Side-chain chemistry at a nanobody interface with a DUF6984 protein

The site on this DUF6984 domain-containing protein from Mesorhizobium posed a problem of mixed chemistry. Its strands and adjoining loops placed aromatic and aliphatic side chains among charged ones, so a binder had to cover nonpolar surface while accommodating groups that are costly to remove from water.

The target sequence was: MAIVLPLETEVLNELRLELLKFLSDHSGLSVPAAVSFTKMDDGDMGSFEAVAVGHSLTTKARLISDFAYTDVDGMGVLVSAFSDGHVISAVDFWRYDFGPILSFPEAKDLEAR

The starting nanobody (VHH) sequence was: EVQLVESGGGVVQPGGSLRLSCAASGFTLSNYRLYWYRQAAGIERELIAAIVREDILSYVDSVKGRFTISRDNSENTMYLQMNSLRAEDTGLYYCATRPISGFSGRIDYWGQGTLVTVSS

Modelled complex:
């Protein structure tokens, strides 16, 4: 079962890192030793950027995978990884009713698409 | 040149129906996330319907069950079927696209808009 929000930023970033590791492993990519997370302005759907500490986000990332989970109220959420070919640098969340996500997924909650 | 052209707006009574069309030229809709936005006077544009993947259709709660987004790839055209229209649906309706495979965080192409007026 996905983890109910809201969470403290430090806890949320731990979950973002675990999600990043899962998505990277699925795609055969490594995770940088130190990563900074930035929330995107997407209406609290959960999207975030992942940038190696001391580096800048590239705008050339491409979609490499899609997953889905069911939020705690039954609403579907699409989770998509974007990569520049070396690392995943963004994870996009799309809740099917455009509302804020109510829970954050763990690997076991995700189904590949 | 890339263009999105909306059509099908007009004046309709409450409870009535309209079908909006969004014809794309210069690119292929099947490679894009497809959106309908609306804008009432004095309010920012509101996302109301989307095709994010071929089989993922999304709607804001206020239109769910009344509006249906669809796409015809052979005509390179997206549609919004609007049923059970209400006065609060009045506004300028825009189609918009964003590449499925690109990550920029922004809409790539906007239409010019088509006006829908629901009045008794």
């Amino acid at each position: 079962m996905a983890i109910v929000l809201p969470l403290e930023t430090e806890v949320l970033n731990e979950l973002r890192l675990e999600l990043l590791k899962f998505l990277s492993d699925h795609s055969g990519l490594s995770v940088p030793a130190a990563v900074s997370f930035t929330k995107m302005d997407d209406g609290d759907m959960g999207s975030f950027e992942a940038v190696a500490v001391g580096h800048s986000l590239t705008t050339k990332a491409r979609l490499i995978s899609d997953f889905a989970y069911t939020d705690v109220d039954g609403m579907g959420v699409l989770v998509s990884a974007f990569s520049d070919g070396h690392v995943i640098s963004a994870v996009d969340f799309w809740r099917y009713d455009f509302g804020p996500i109510l829970s954050f997924p763990e690997a076991k909650d995700l189904e590949a698409r | 040149e890339v263009q999105l052209v909306e059509s099908g707006g007009g004046v309709v009574q409450p409870g009535g129906s309209l079908r909006l069309s969004c014809a794309a030229s210069g690119f292929t809709l099947s490679n894009y996330r497809l959106y309908w936005y609306r804008q009432a006077a004095g309010i920012e544009r509101e996302l109301i319907a989307a095709i994010v993947r071929e089989d993922i259709l999304s709607y804001v709660d206020s239109v769910k069950g009344r509006f249906t987004i669809s796409r015809d790839n052979s005509e390179n055209t997206m549609y919004l079927q609007m049923n059970s229209l209400r006065a609060e649906d009045t506004g300028l309706y825009y189609c918009a696209t964003r590449p499925i495979s690109g990550f920029s965080g922004r809409i790539d192409y906007w239409g010019q808009g088509t006006l829908v007026t629901v009045s008794s």

Residues are numbered sequentially along each chain, not by an antibody convention. All structures and binding outcomes here were predicted by computer, and none was measured. A script chose each swap and applied it to the baseline, the best design up to that point. CDR1, CDR2 and CDR3 denote the nanobody's three variable loops.

1. Arg53Ser shortened a binder CDR2 residue that formed a salt bridge with target Asp66, lay against Leu78 and hydrogen-bonded to Ser80. The variant was predicted to bind far worse than the starting design. It could not be placed reliably on the target, but serine presumably lacked the reach and charge to replace those interactions.

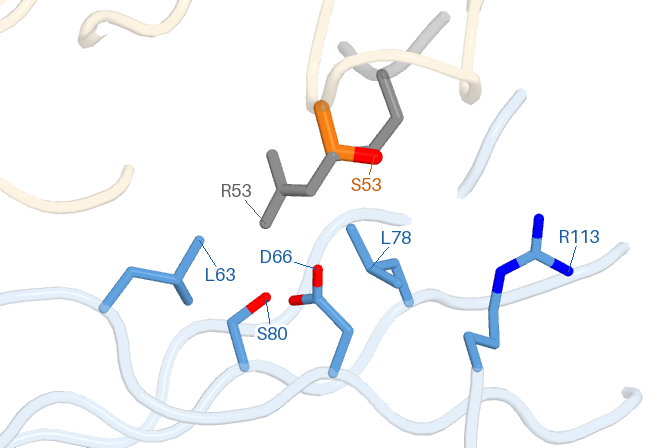
Arg53Ser is shown with the old side chain in gray, the new one in orange, and target Leu63, Asp66, Leu78, Ser80 and Arg113 in blue. Dashes in these pictures mark polar contacts in a single prediction; the text counts only contacts that most of the models share.

2. Tyr59Phe removed the hydroxyl from a CDR2 residue whose backbone hydrogen-bonded to that of target Tyr96. Predicted affinity was lower, and the starting design remained the baseline. No dependable arrangement of the complex emerged, and the original contact did not explain the loss, since phenylalanine offers the same backbone.

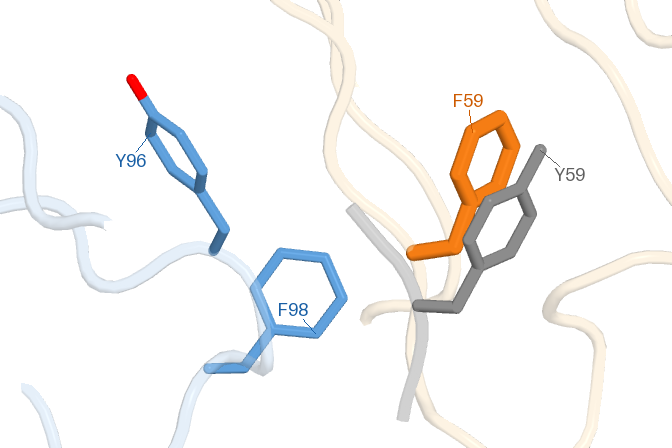
Tyr59Phe is shown beside target Tyr96 and Phe98.

3. Ile56Val trimmed a CDR2 side chain that rested against target Leu78, Tyr96 and Arg113. This variant ranked far higher and became the baseline. Valine retained only the Tyr96 contact, and binder Asp61 no longer lay close to the like charge of target Asp97. The smaller side chain may have let the loop settle more comfortably, at the price of some direct contact.

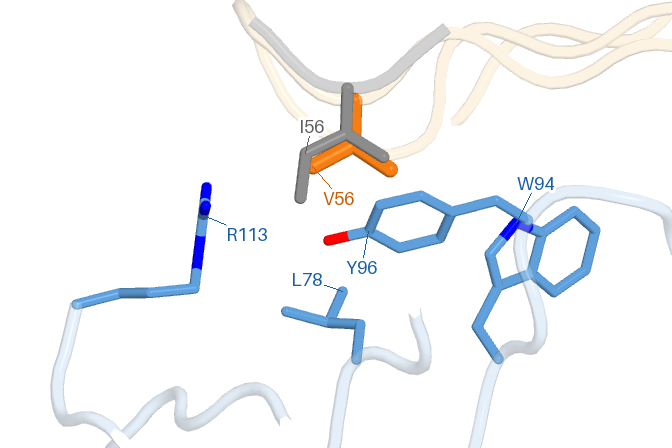
Ile56Val is shown among target Leu78, Trp94, Tyr96 and Arg113.

4. Arg33Tyr, made on the baseline now carrying Val56, replaced the CDR1 residue that formed a salt bridge with target Asp92. Predicted affinity was much lower. Tyrosine only grazed target Phe82, and the backbone hydrogen bond between binder Ser101 and target Leu63 disappeared. The cost may have reflected a poorly accommodated ring that disturbed CDR3, and could not be assigned to the lost charge alone.

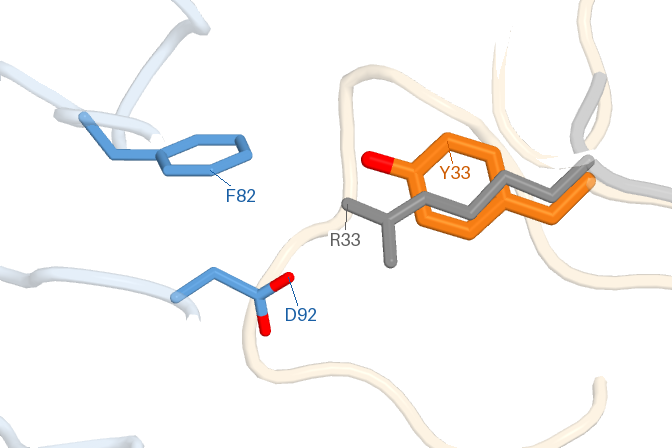
Arg33Tyr appears with target Phe82 and Asp92.

5. Tyr35Trp enlarged a CDR1 ring that lay against target Trp94. The variant ranked far below the baseline. Tryptophan still met Trp94, but contacts changed elsewhere: binder Arg53 exchanged target Leu78 and Ser80 for Leu63, and binder Ser101 lost its backbone bond. Binder Arg98 gained a salt bridge to target Asp92, and binder Ile100 a contact with target Phe82, yet these apparently did not offset the disruption.

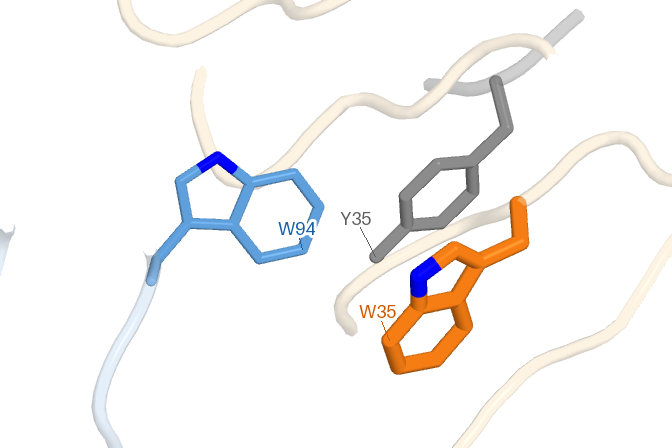
Tyr35Trp is drawn next to target Trp94.

6. Ile100Val shortened a CDR3 residue in marginal contact with target Leu63 and Phe82. It was predicted to bind worse and was not kept. Valine brushed the same residues, so the contacts offered no explanation.

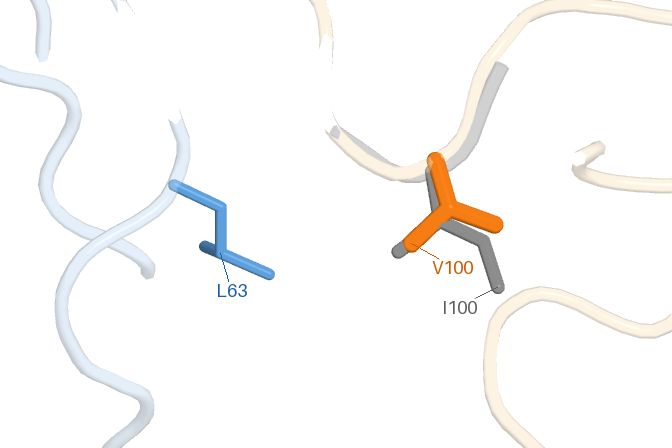
Ile100Val is shown with target Leu63.

7. Arg53Asn put a neutral amide in place of the CDR2 arginine that engaged target Asp66, Leu78 and Ser80. The result was a far lower predicted affinity. Asparagine hydrogen-bonded to Asp66 and Ser80 and touched target Leu63. Although some contacts formed elsewhere, binder Asp55 lost its salt bridge to target Arg113 and binder Ser101 its backbone bond. Hydrogen bonds from a short, neutral side chain seemed a poor substitute for the arginine's ion pair.

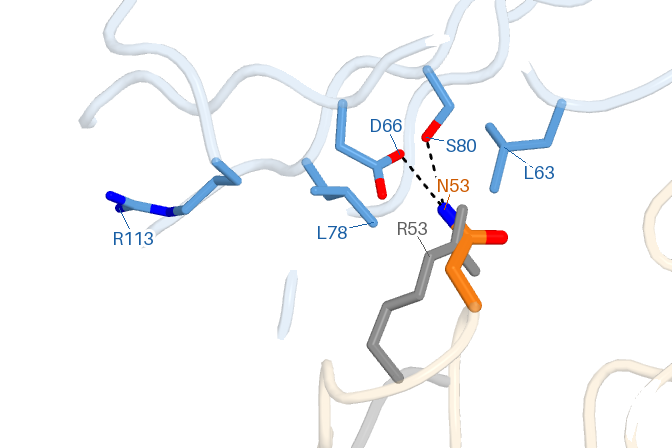
Arg53Asn appears among target Leu63, Asp66, Leu78, Ser80 and Arg113.

8. Arg53Met placed a flexible, uncharged chain where the binder's arginine met target Asp66, Leu78 and Ser80. This variant ranked far lower, and its position on the target was uncertain. Methionine can mimic arginine's nonpolar stem, so the result suggested that the charged tip mattered.

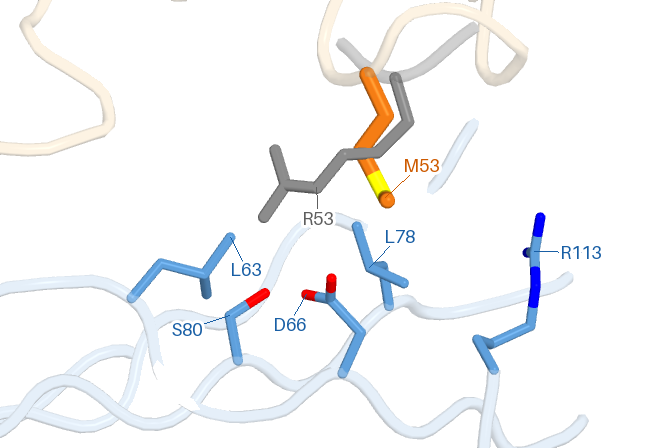
Arg53Met is drawn with target Leu63, Asp66, Leu78, Ser80 and Arg113.

9. Arg53Leu introduced a branched hydrocarbon at the same CDR2 position, replacing the partner of target Asp66, Leu78 and Ser80. Binding was predicted to be much worse. No trustworthy complex was obtained. Leucine might have suited Leu78, but it had nothing to offer the carboxylate or the hydroxyl.

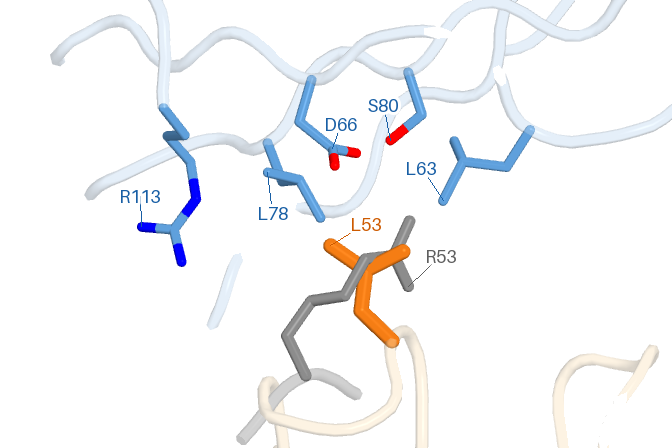
Arg53Leu is shown near target Leu63, Asp66, Leu78, Ser80 and Arg113.

10. Phe103Ala removed a CDR3 ring that contacted target Met40, Phe82, Ala90 and Asp92. Predicted affinity was essentially unchanged, and the baseline kept phenylalanine. Alanine touched only Phe82, and the salt bridge between binder Arg33 and target Asp92 was also lost. Neither the ring nor that bridge therefore seemed indispensable, however prominent they looked in the structure.

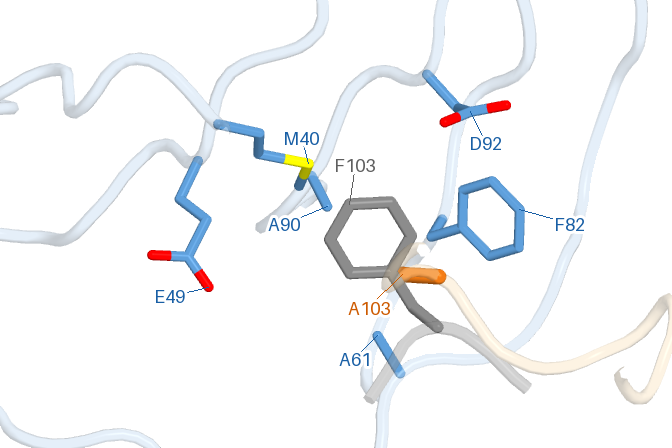
Phe103Ala appears with target Met40, Glu49, Ala61, Phe82, Ala90 and Asp92.

11. Ser58Ile replaced a CDR2 serine that nestled against target Trp94, Tyr96 and Phe98, hydrogen-bonding to Trp94 and the Tyr96 backbone. The variant ranked much lower. The nanobody shifted, bringing Ile58 against target Leu78. Among other rearrangements, target Phe98 left binder Leu47 and Ala50 for binder Tyr37. A larger side chain without a hydroxyl probably could not occupy the serine's niche.

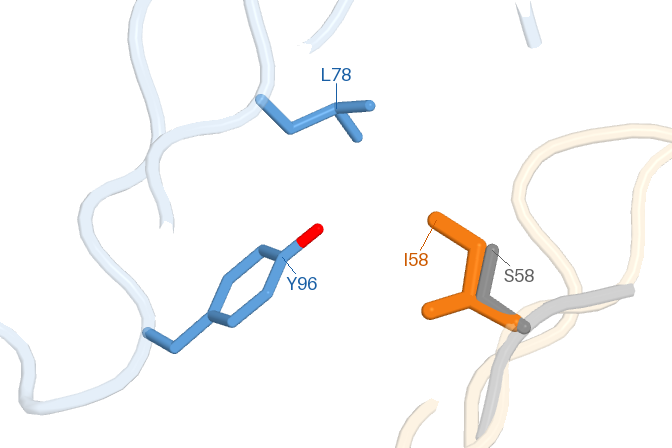
Ser58Ile is shown with target Leu78 and Tyr96, the old binder superimposed on the new pose.

12. Ser58Arg exchanged the same serine, with its hydrogen bonds and close fit among target Trp94, Tyr96 and Phe98, for a long cation. It was predicted to bind far worse, with no well-defined binding geometry. Since arginine can donate hydrogen bonds, limited room was a plausible cause common to both swaps at this position.

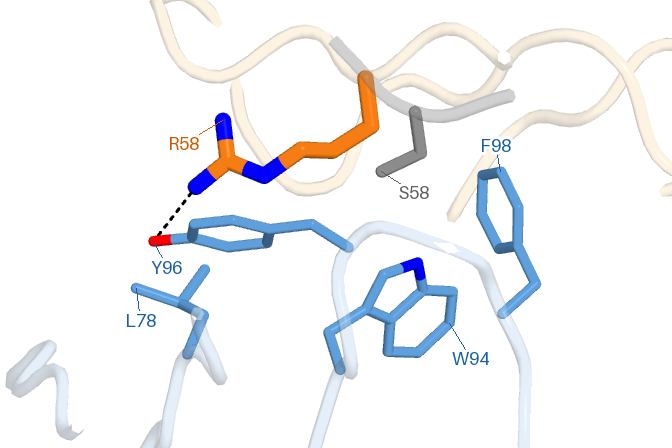
Ser58Arg is drawn among target Leu78, Trp94, Tyr96 and Phe98.

13. Ser101Met lengthened a CDR3 residue joined to target Leu63 by a hydrogen bond between their backbones. The variant ranked about level with the baseline and was not carried forward. Methionine preserved the bond and added nonpolar contact with Leu63. An interaction made through the main chain probably left this position tolerant of a different side chain.

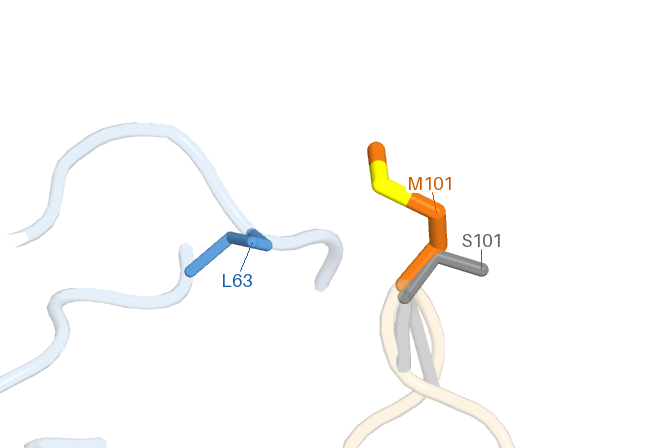
Ser101Met is shown beside target Leu63.

14. Val52Phe put an aromatic ring in place of a compact CDR2 side chain that sat against target Trp94. Predicted affinity was far lower. The binder's placement was left unresolved, but the space beside the tryptophan was probably too tight for phenylalanine.

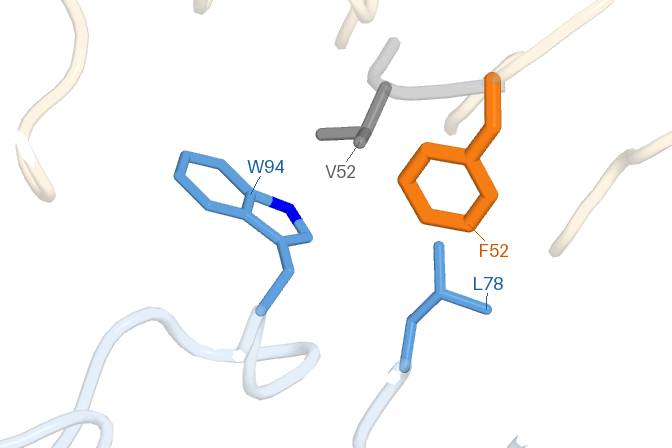
Val52Phe appears with target Leu78 and Trp94.

15. Asp55Tyr replaced the CDR2 carboxylate that formed a salt bridge with target Arg113. This variant was predicted to bind much worse. Tyrosine lay against Arg113 and hydrogen-bonded to target Asp66, while binder Ser58 lost its packing against target Trp94 and binder Ser101 its backbone bond. The new contacts apparently could not repay the missing charge pair and the loosening elsewhere.

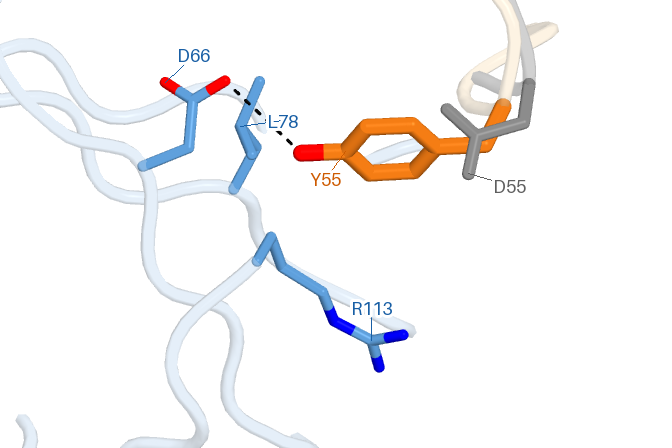
Asp55Tyr is drawn with target Asp66, Leu78 and Arg113.

16. Val52Leu added a single carbon to the CDR2 residue adjoining target Trp94 and moved its branch point outward. The variant ranked far lower. Leucine reached both Trp94 and target Leu78, but Trp94 lost its contacts with binder Ala50 and Ser58, including the serine's hydrogen bond. As with phenylalanine, excess bulk was the likely cause, here seeming to push neighbouring residues off the ring.

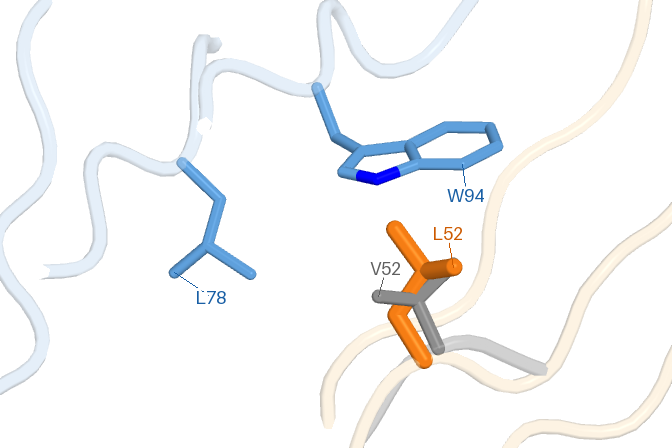
Val52Leu is shown near target Leu78 and Trp94.

17. Gly102Ile added a branched side chain at a CDR3 position that only skimmed target Ala61 and Phe82. Predicted affinity was higher, and the variant became the baseline. Isoleucine made light contact with those residues and with target Thr59 and Arg62, while binder Phe103 gained contact with target Glu49. Because the direct contacts were slight, the benefit may have come from restricting the loop's flexibility.

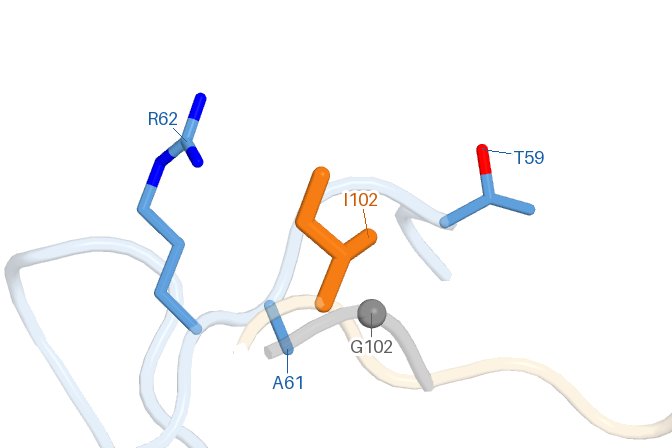
Gly102Ile appears beside target Thr59, Ala61 and Arg62.

18. Arg53Lys, made on the baseline carrying Val56 and Ile102, changed the type of cation at the CDR2 position that engaged target Asp66, Leu78 and Ser80. The variant was predicted to bind far worse, and no reliable complex was found. Positive charge alone thus appeared insufficient. Arginine's longer reach and flat guanidinium group probably allowed it to serve Asp66 and Ser80 together.

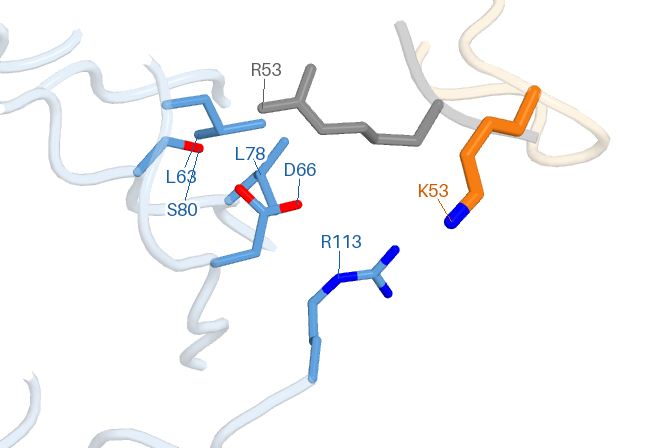
Arg53Lys is superimposed on the earlier design's pose, with target Leu63, Asp66, Leu78, Ser80 and Arg113.

The best design overall was Ile56Val + Gly102Ile. It ranked far higher than the starting nanobody, and its interface was predicted with confidence.

Its sequence was: EVQLVESGGGVVQPGGSLRLSCAASGFTLSNYRLYWYRQAAGIERELIAAIVREDVLSYVDSVKGRFTISRDNSENTMYLQMNSLRAEDTGLYYCATRPISIFSGRIDYWGQGTLVTVSS

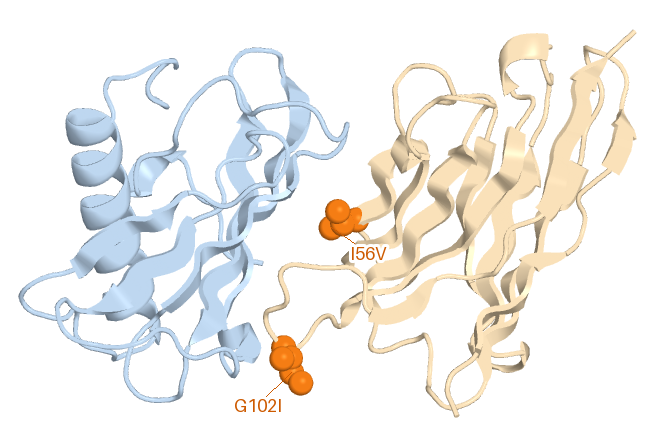
The whole final complex is shown with the target in pale blue, the binder in pale orange, and the side chains changed by Ile56Val + Gly102Ile as orange spheres.

In this complex, binder Phe103 also formed a backbone hydrogen bond with target Ala61. Binder Asp61 was again close to target Asp97, which cautioned against crediting the gain from Val56 to relief of that repulsion.

Taken together, the predictions favored an interface carried mainly by CDR2. At binder position 53 they favored arginine specifically, facing target Asp66 and Ser80, and at position 55 an aspartate opposite target Arg113. Around the target's aromatic cluster of Trp94, Tyr96 and Phe98, they preferred compact binder side chains: valine at 52 and 56, and a hydrogen-bonding serine at 58. Binder Leu47, Ala50 and Val60 also covered this patch but were never varied. Binder Arg33, Tyr35, Tyr59 and Ile100 each ranked above the one alternative tried. The rest of the tested CDR3 was more permissive, tolerating methionine at 101 and alanine at 103 and favoring isoleucine over glycine at 102. The changes to avoid, on these predictions, were replacing the charged residues at 53 and 55 and adding bulk at 35, 52 or 58 around target Trp94, even where the swap created new contacts.